The target is Protein costars from Dictyostelium discoideum.

Target sequence: MDVDHEVKELVKFIKKLGTKGADGKYSVKYGVLFNDDDVANFFEALVGTLKAAKKRGIITFQGEILLQRVHDNVDVILLKDE

Starting minibinder sequence: MNKKELEEFLIKKMEERLVDIALPIEKAIKAKYGKDLKEPKKVRKQAWDILADIYLKQKKEIIDFVKEVYQ

The predicted pose of the binder on its target:
Amino acid sequence: MDVDHEVKELVKFIKKLGTKGADGKYSVKYGVLFNDDDVANFFEALVGTLKAAKKRGIITFQGEILLQRVHDNVDVILLKDE
Amino acid sequence: MNKKELEEFLIKKMEERLVDIALPIEKAIKAKYGKDLKEPKKVRKQAWDILADIYLKQKKEIIDFVKEVYQ
Repeated sequence: MDVDHEVKELVKFIKKLGTKGADGKYSVKYGVLFNDDDVANFFEALVGTLKAAKKRGIITFQGEILLQRVHDNVDVILLKDE
Repeated sequence: MNKKELEEFLIKKMEERLVDIALPIEKAIKAKYGKDLKEPKKVRKQAWDILADIYLKQKKEIIDFVKEVYQ
């Protein structure tokens, strides 16, 4: 699995499924990402992709893991476009 | 370390361990059902419901433990 490719695709999904806030940053609720059929089909391990993207400073979200139901309303925020 | 700091530390450590558990589960589910996610979608959600329940129980136990230690 190419982590660079997955992170680039994650950025595209956040822009596609999310909204651009007043600060100019795209964000999407975790539950929206989790439940999207294309997201589910594309990523082998969305948990891993989110962790890698956060470590790289490309996205941020509160906590270390996002779990469906528990964190459905937690924002995944795009920090760097590309 | 004060009560809030210990609670946050333990929750963070628990969350880090859940990542290690969740990764192989997610990969195994995906591999078992191929690329068609109609039925795998239901199983995926059920598996993550189990992880969600584990998280909530562990978080409550951590909060209760810290409360008892610091009273």

The structures and binding effects described here may be plausible, but all were computed and none was measured.

## Trial 1: positions 37 and 48

The binder received p.Leu37Phe and p.Trp48Gln, both in helix 2, and the predicted effect was positive. Trp48 had rested against target Phe34, Val47, Leu67 and Gln68. The smaller Gln48 gave up Val47 but kept the others, adding hydrogen bonds to target Tyr30 and the Gln68 backbone. Phe37 only grazed target Asn41, where leucine had made no stable contact. An amide that satisfies polar groups beside a hydrophobic patch could explain the gain, although the substitutions were not tested separately. This design became the incumbent.

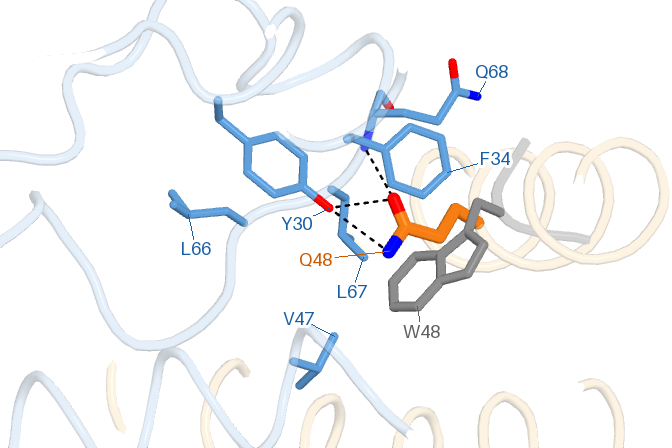
The p.Trp48Gln site, with the old side chain in gray, the new one in orange, and target residues including Tyr30, Phe34 and Gln68 in blue. Dashes in these pictures mark polar contacts in a single prediction; some don't hold up in repeat predictions, and the text doesn't count them.

## Trial 2: position 22

In helix 1, p.Ala22Leu was predicted to improve binding. Both side chains touched target Val47, so the partner stayed the same, while binder Glu26 lost its packing against that valine. The longer leucine probably covered the hydrophobic surface more fully. It was carried forward in the new incumbent.

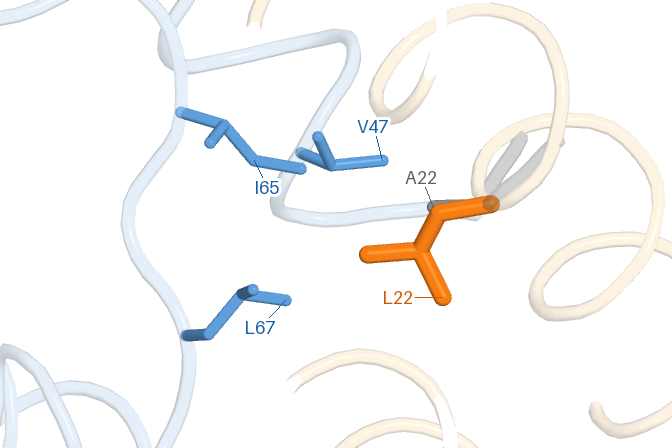
The p.Ala22Leu site with target Val47, Ile65 and Leu67.

## Trial 3: position 19

With p.Val19Ala in helix 1, predicted affinity decreased. The branched valine had spanned target Val47 and Ile65, whereas alanine reached only Ile65. A salt bridge appeared between binder Asp20 and target Lys51, but it apparently did not make up for the lost hydrophobic packing. The incumbent kept Val19.

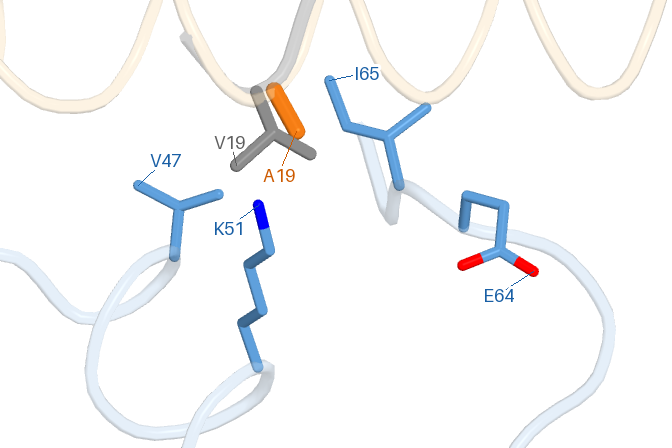
The p.Val19Ala site with target Val47, Lys51, Glu64 and Ile65.

## Trial 4: positions 19 and 22

Combining p.Val19Ala with p.Leu22Met gave a much poorer predicted binder. Ala19 again lost target Val47, although Met22 still touched it. Binder Leu23 also parted from that valine, and the salt bridge from binder Lys12 to target Glu64 disappeared. Since the loss exceeded that from p.Val19Ala alone, flexible methionine may have been a poor replacement for leucine in an already loosened patch. Neither substitution was kept.

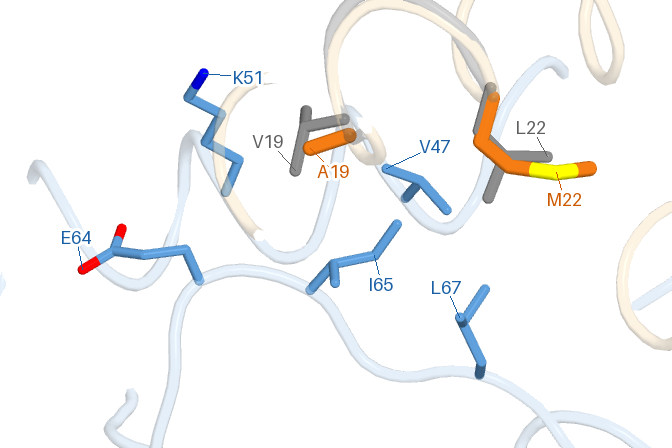
The p.Val19Ala and p.Leu22Met sites with target residues including Val47, Ile65 and Leu67.

## Trial 5: positions 22 and 49

The pair p.Leu22Ala and p.Asp49Asn left predicted affinity about the same. Ala22 still met target Val47. In helix 2, neutral Asn49 gave up aspartate's salt bridge to target Arg69 and its hydrogen bond to target Gln68, but it hydrogen-bonded to Arg69 and retained the backbone bond there. Alanine had been less favorable than leucine at position 22, so Asn49 or small shifts elsewhere may have compensated. The incumbent stayed.

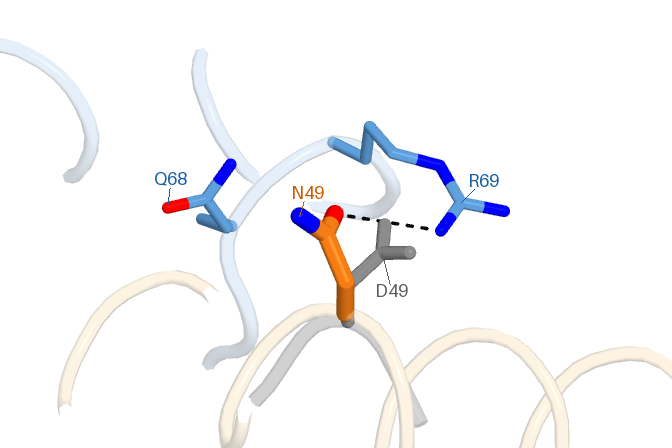
The p.Asp49Asn site with target Gln68 and Arg69.

## Trial 6: position 15

The helix 1 charge reversal p.Glu15Lys was predicted to impair binding severely. Glu15 had hydrogen-bonded to the backbone of target Glu64 and lain against Glu64 and Ile65. The lysine variant could not be placed reliably on the target, so its contacts are unknown. Charge alone would have suggested that lysine suits an acidic neighbor. However, a carboxylate can accept a hydrogen bond from a backbone NH and a lysine side chain cannot, which may be what mattered. Glu15 was retained.

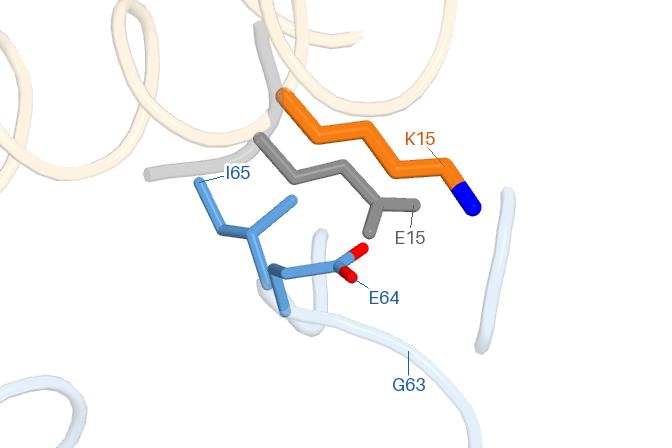
The p.Glu15Lys site with target Gly63, Glu64 and Ile65.

## Trial 7: positions 22, 42 and 55

A design carrying p.Leu22Ala, p.Lys42Glu and p.Tyr55His was expected to be a weaker binder. Ala22 offered target Val47 a smaller side chain. In helix 2, His55 kept tyrosine's contacts with target Leu67 and His71 but lost Val70, while position 42 had no lasting partner with either charge. Reduced hydrophobic coverage on both helices is a reasonable explanation, though this trial could not divide the loss among the substitutions. All were discarded.

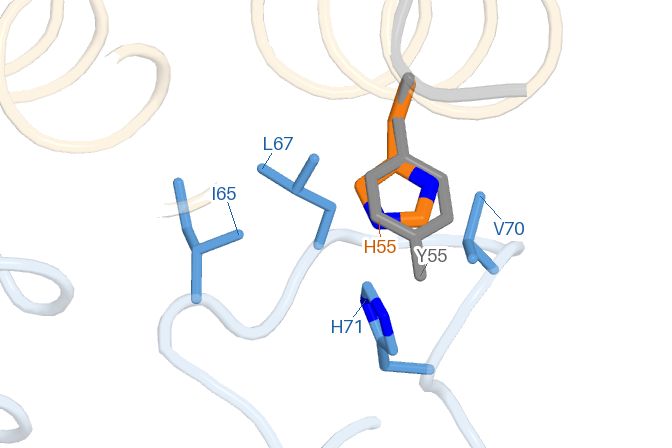
The p.Tyr55His site with target Ile65, Leu67, Val70 and His71.

## Trial 8: positions 19, 23 and 64

Together, p.Val19Ala, p.Leu23Asp and p.Asp64Glu had a roughly neutral predicted effect. Ala19 lost target Val47, and Asp23, a turn further along helix 1, only skimmed target Ala45, Val47 and Gly48. Binder position 64, in helix 2, made no steady contact before or after. Elsewhere, binder Asp20 paired with target Lys51, and binder Lys38 gained a backbone hydrogen bond with target Asn41. Something offset the cost of Ala19, but the contacts do not establish what. The incumbent was unchanged.

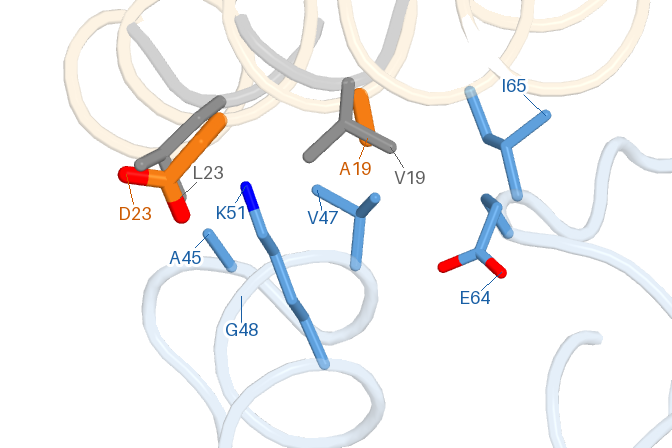
The p.Val19Ala and p.Leu23Asp sites with target residues including Ala45, Val47, Gly48 and Ile65.

## Trial 9: positions 22 and 45

Predicted affinity decreased with p.Leu22Tyr and p.Lys45Gln. In helix 2, Gln45 preserved lysine's contacts with target Phe34 and Gln68 and added a hydrogen bond to target Asn35. Tyr22 still touched target Val47, but binder Val19 lost that partner and met target Lys51 and Glu64 instead. The bulky ring may have disturbed the neighboring packing, although its effect was not isolated. The pair was set aside.

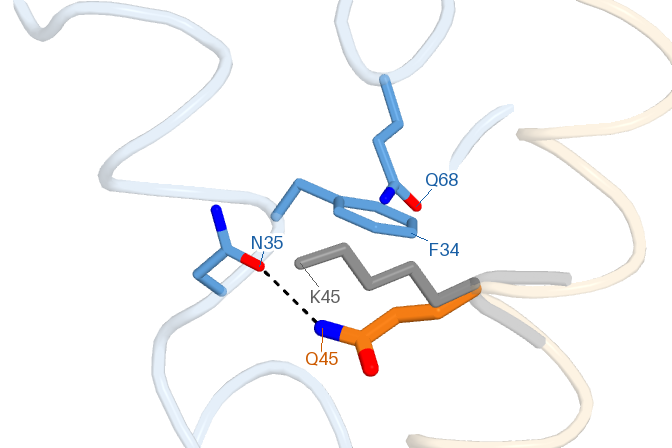
The p.Lys45Gln site with target Phe34, Asn35 and Gln68.

## Trial 10: position 55

On its own, p.Tyr55His made little difference to predicted binding. Histidine again lost target Val70 while staying against Leu67 and His71, suggesting that a smaller aromatic ring could supply the useful packing. The loss in trial 7 therefore probably involved the other substitutions or their combination with this one. The incumbent kept Tyr55.

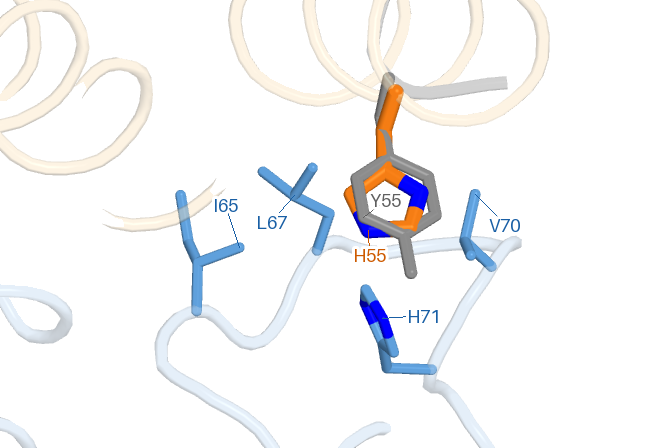
The p.Tyr55His site with target Ile65, Leu67, Val70 and His71.

## Trial 11: position 30

The predicted effect of p.Lys30Gln, in helix 1, was about neutral. Lysine had donated hydrogen bonds to the backbone of target Asn41 and Phe42 and leaned on Glu44. Glutamine retained only the Glu44 contact. Such bonds may bring little net benefit when water can satisfy the same groups. The substitution was not adopted.

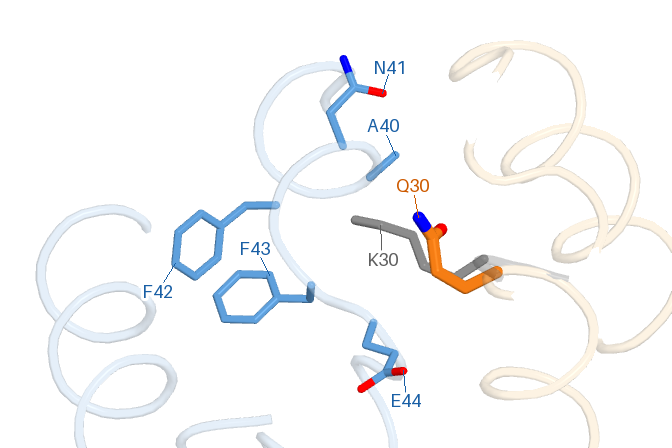
The p.Lys30Gln site with target residues including Asn41, Phe42 and Glu44.

## Trial 12: position 55

Introducing p.Tyr55Ser produced a poorer predicted binder. Tyrosine had covered target Leu67, Val70 and His71, whereas serine scarcely reached Leu67. The backbone hydrogen bond between binder Asp49 and target Arg69 also disappeared. Read alongside the tolerated histidine, this suggests that the target loop favors a ring-sized side chain here. Tyr55 remained in place.

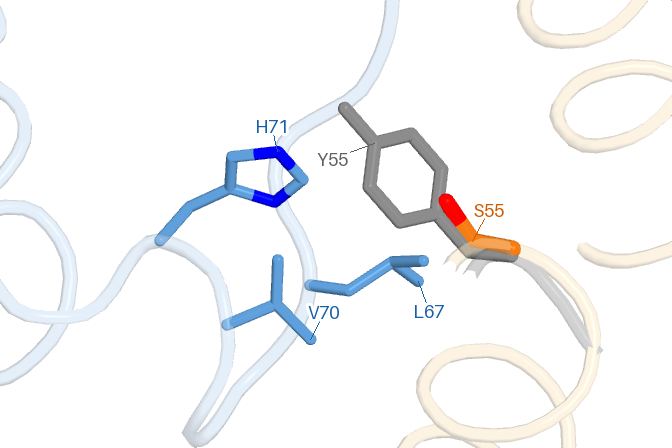
The p.Tyr55Ser site with target Leu67, Val70 and His71.

## Trial 13: positions 30 and 48

With p.Lys30Arg and p.Gln48Asn, the design was expected to bind about as well as the incumbent. Arginine, also a positively charged donor, reproduced lysine's contacts with target Asn41, Phe42 and Glu44. The shorter Asn48 stayed against target Phe34 and Gln68 but lost Leu67 and the hydrogen bonds to Tyr30 and the Gln68 backbone. That cautions against crediting those bonds alone for the gain in trial 1. Neither substitution was carried forward.

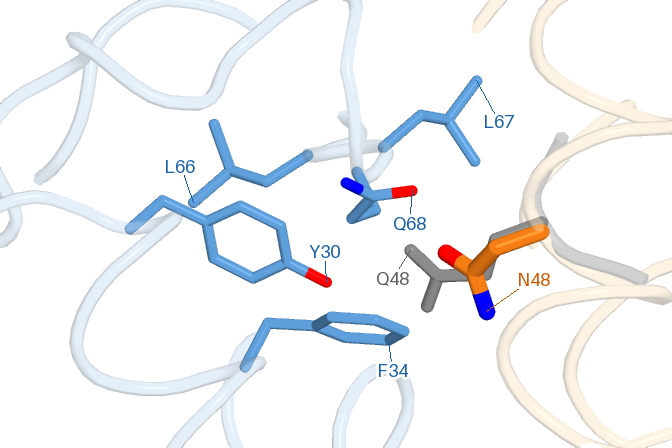
The p.Gln48Asn site with target residues including Tyr30, Phe34, Leu67 and Gln68.

## Trial 14: positions 23, 38 and 51

The combination of p.Leu23Asn, p.Lys38Glu and p.Leu51Ile increased predicted affinity. Asn23 traded leucine's packing against target Val47 for glancing contact with Ala45, Val47 and Gly48. In helix 2, position 38 had no stable partner in either form, and Ile51 met target Leu67 as leucine had. Elsewhere, binder Asp20 formed a salt bridge with target Lys51, and binder Lys27 and Arg44 settled against target Ala45 and Ala40, respectively. Isoleucine's different branching or a small overall shift may have helped, but no substitution was isolated. All three entered the new incumbent.

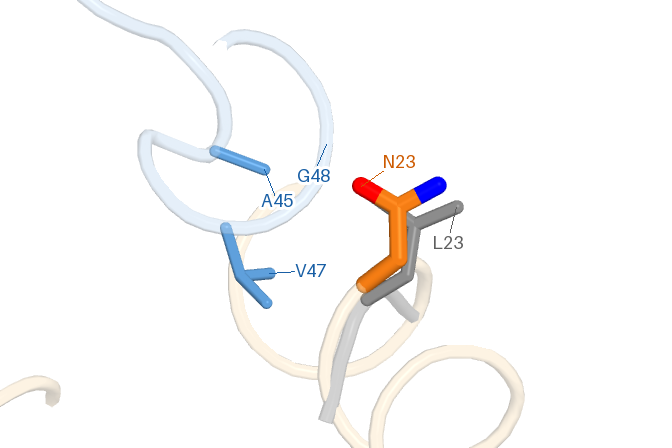
The p.Leu23Asn site with target Ala45, Val47 and Gly48.

## Trial 15: position 12

Reversing a helix 1 charge with p.Lys12Glu left predicted binding essentially unchanged. The side chain still lay against target Glu64, but a salt bridge gave way to neighboring negative charges. Screening by water may have softened both the attraction and the repulsion. This position proved far more tolerant than nearby binder Glu15, and the incumbent stood.

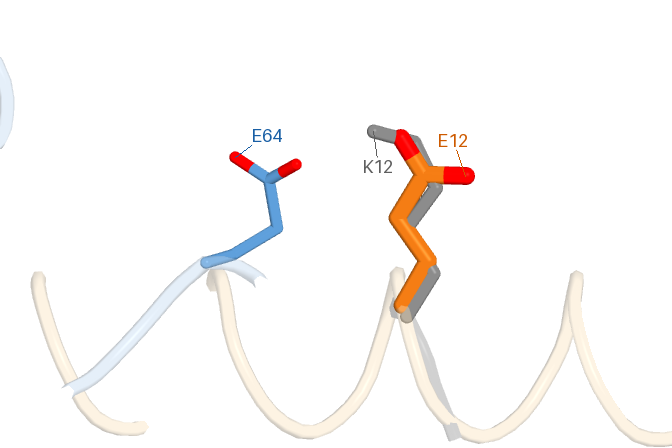
The p.Lys12Glu site with target Glu64.

## Trial 16: positions 19, 23 and 27

For p.Val19Phe, p.Asn23Gln and p.Lys27Asn, all in helix 1, the predicted effect was strongly negative. Phe19 reached target Gly48 and Lys51 as well as Val47 and Ile65. However, Gln23 only brushed target Gly48, and Asn27 lost target Ala45 and hardly reached Glu44. Binder Leu22 came away from target Val47, and binder Glu26 lost its hydrogen bond to the target Leu46 backbone. The large ring may have propped the helix away from the surface, though the other substitutions could share responsibility. None was kept.

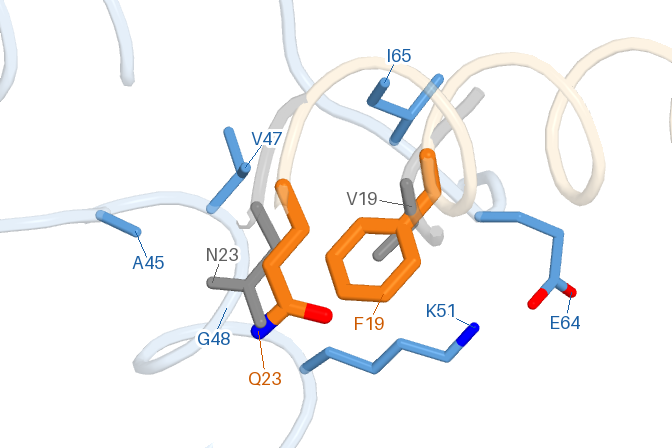
The p.Val19Phe and p.Asn23Gln sites with target residues including Val47, Gly48, Lys51 and Ile65.

## Trial 17: positions 19, 22 and 48

The set p.Val19Ile, p.Leu22Met and p.Gln48Asn was predicted to impair binding. Ile19 added target Lys51 and Glu64 to valine's partners, Met22 remained on target Val47, and Asn48 lost the hydrogen bond to target Tyr30 while gaining contact with Leu67. Because Asn48 had been tolerated in trial 13, altered shape at positions 19 and 22 is the likelier, though unproven, cause. The incumbent was retained.

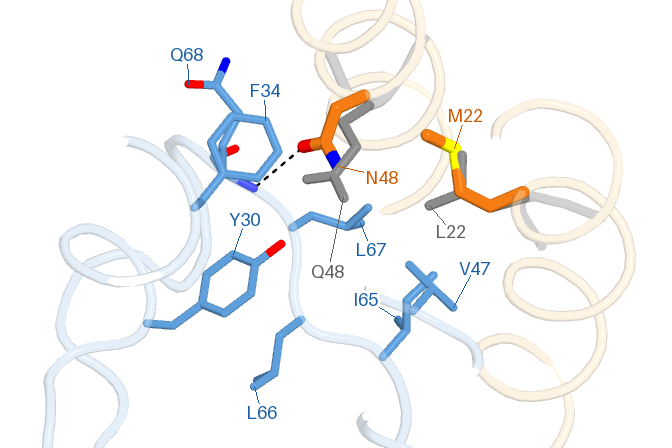
The p.Gln48Asn and p.Leu22Met sites with target residues including Tyr30, Phe34, Val47 and Gln68.

## Trial 18: position 23

Restoring leucine through p.Asn23Leu had no appreciable effect on predicted affinity. Leu23 regained firm contact with target Val47, while the salt bridge from binder Asp20 to target Lys51 was lost. These changes may have balanced, or both may have mattered little. The gain in trial 14 thus probably owed more to Glu38, Ile51 or both. The incumbent kept Asn23.

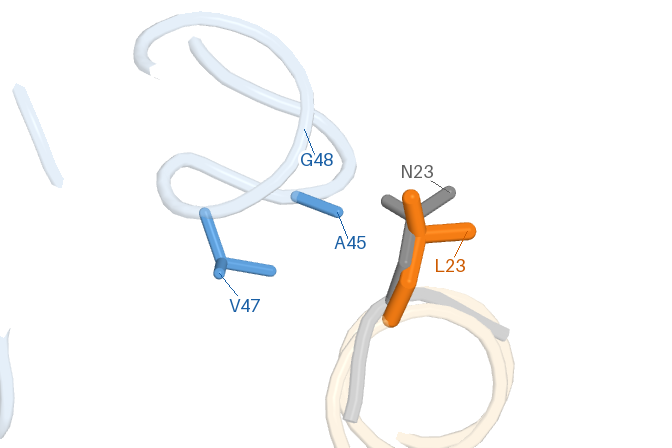
The p.Asn23Leu site with target Ala45, Val47 and Gly48.

## Trial 19: positions 22 and 48

Pairing p.Leu22Ala with p.Gln48Asn gave a comparable predicted binder. Ala22 still touched target Val47, and binder Glu26 joined it there. Asn48 lost the hydrogen bond to target Tyr30 but kept the one to the Gln68 backbone, along with packing against Phe34 and Gln68. The contacts do not explain why removing Leu22 was tolerated here when adding it had helped in trial 2. Neither substitution was adopted.

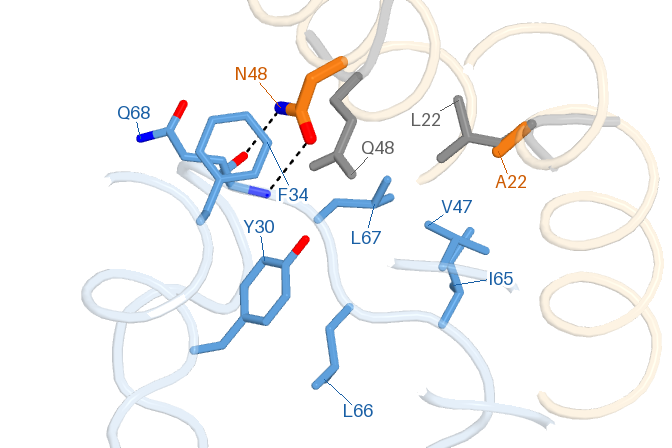
The p.Gln48Asn and p.Leu22Ala sites with target residues including Tyr30, Phe34, Val47 and Gln68.

## The resulting design

The best design was the incumbent from trial 14, carrying p.Ala22Leu, p.Leu23Asn, p.Leu37Phe, p.Lys38Glu, p.Trp48Gln and p.Leu51Ile. It was expected to be a much stronger binder than the starting design, and its interface was modelled with confidence.

Final sequence: MNKKELEEFLIKKMEERLVDILNPIEKAIKAKYGKDFEEPKKVRKQAQDIIADIYLKQKKEIIDFVKEVYQ

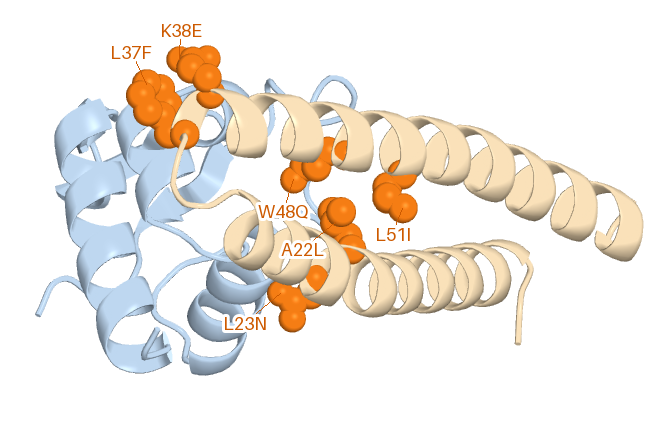
The whole final complex, with the target in pale blue, the binder in pale orange and the side chains that differ from the start as orange spheres.

## What the predictions favor

On binder helix 1, the predictions favor glutamate at position 15, bonded to the target Glu64 backbone, and medium-sized, branched hydrophobic residues over target Val47: valine at 19, which also reaches Ile65, and leucine at 22. The advantage of these two over alanine depended on the accompanying substitutions.

On helix 2, they favor an aromatic ring at 55, tyrosine or histidine, against target Leu67 and His71. An amide at 48 suits the surface at target Phe34 and Gln68, although its benefit was never separated from that of Phe37. An aliphatic residue at 51 keeps contact with target Leu67. Binder positions 12, 23 and 30 each accepted a change in chemistry with little predicted effect.

The clearest things to avoid are lysine at 15, serine at 55 and an uncompensated alanine at 19. Larger residues at 19, and methionine or tyrosine at 22, appeared only in poorer predicted binders, though always alongside other substitutions. Overall, the predictions favor side chains that fit the target's hydrophobic surface, and an extra contact or salt bridge was no guarantee of improvement.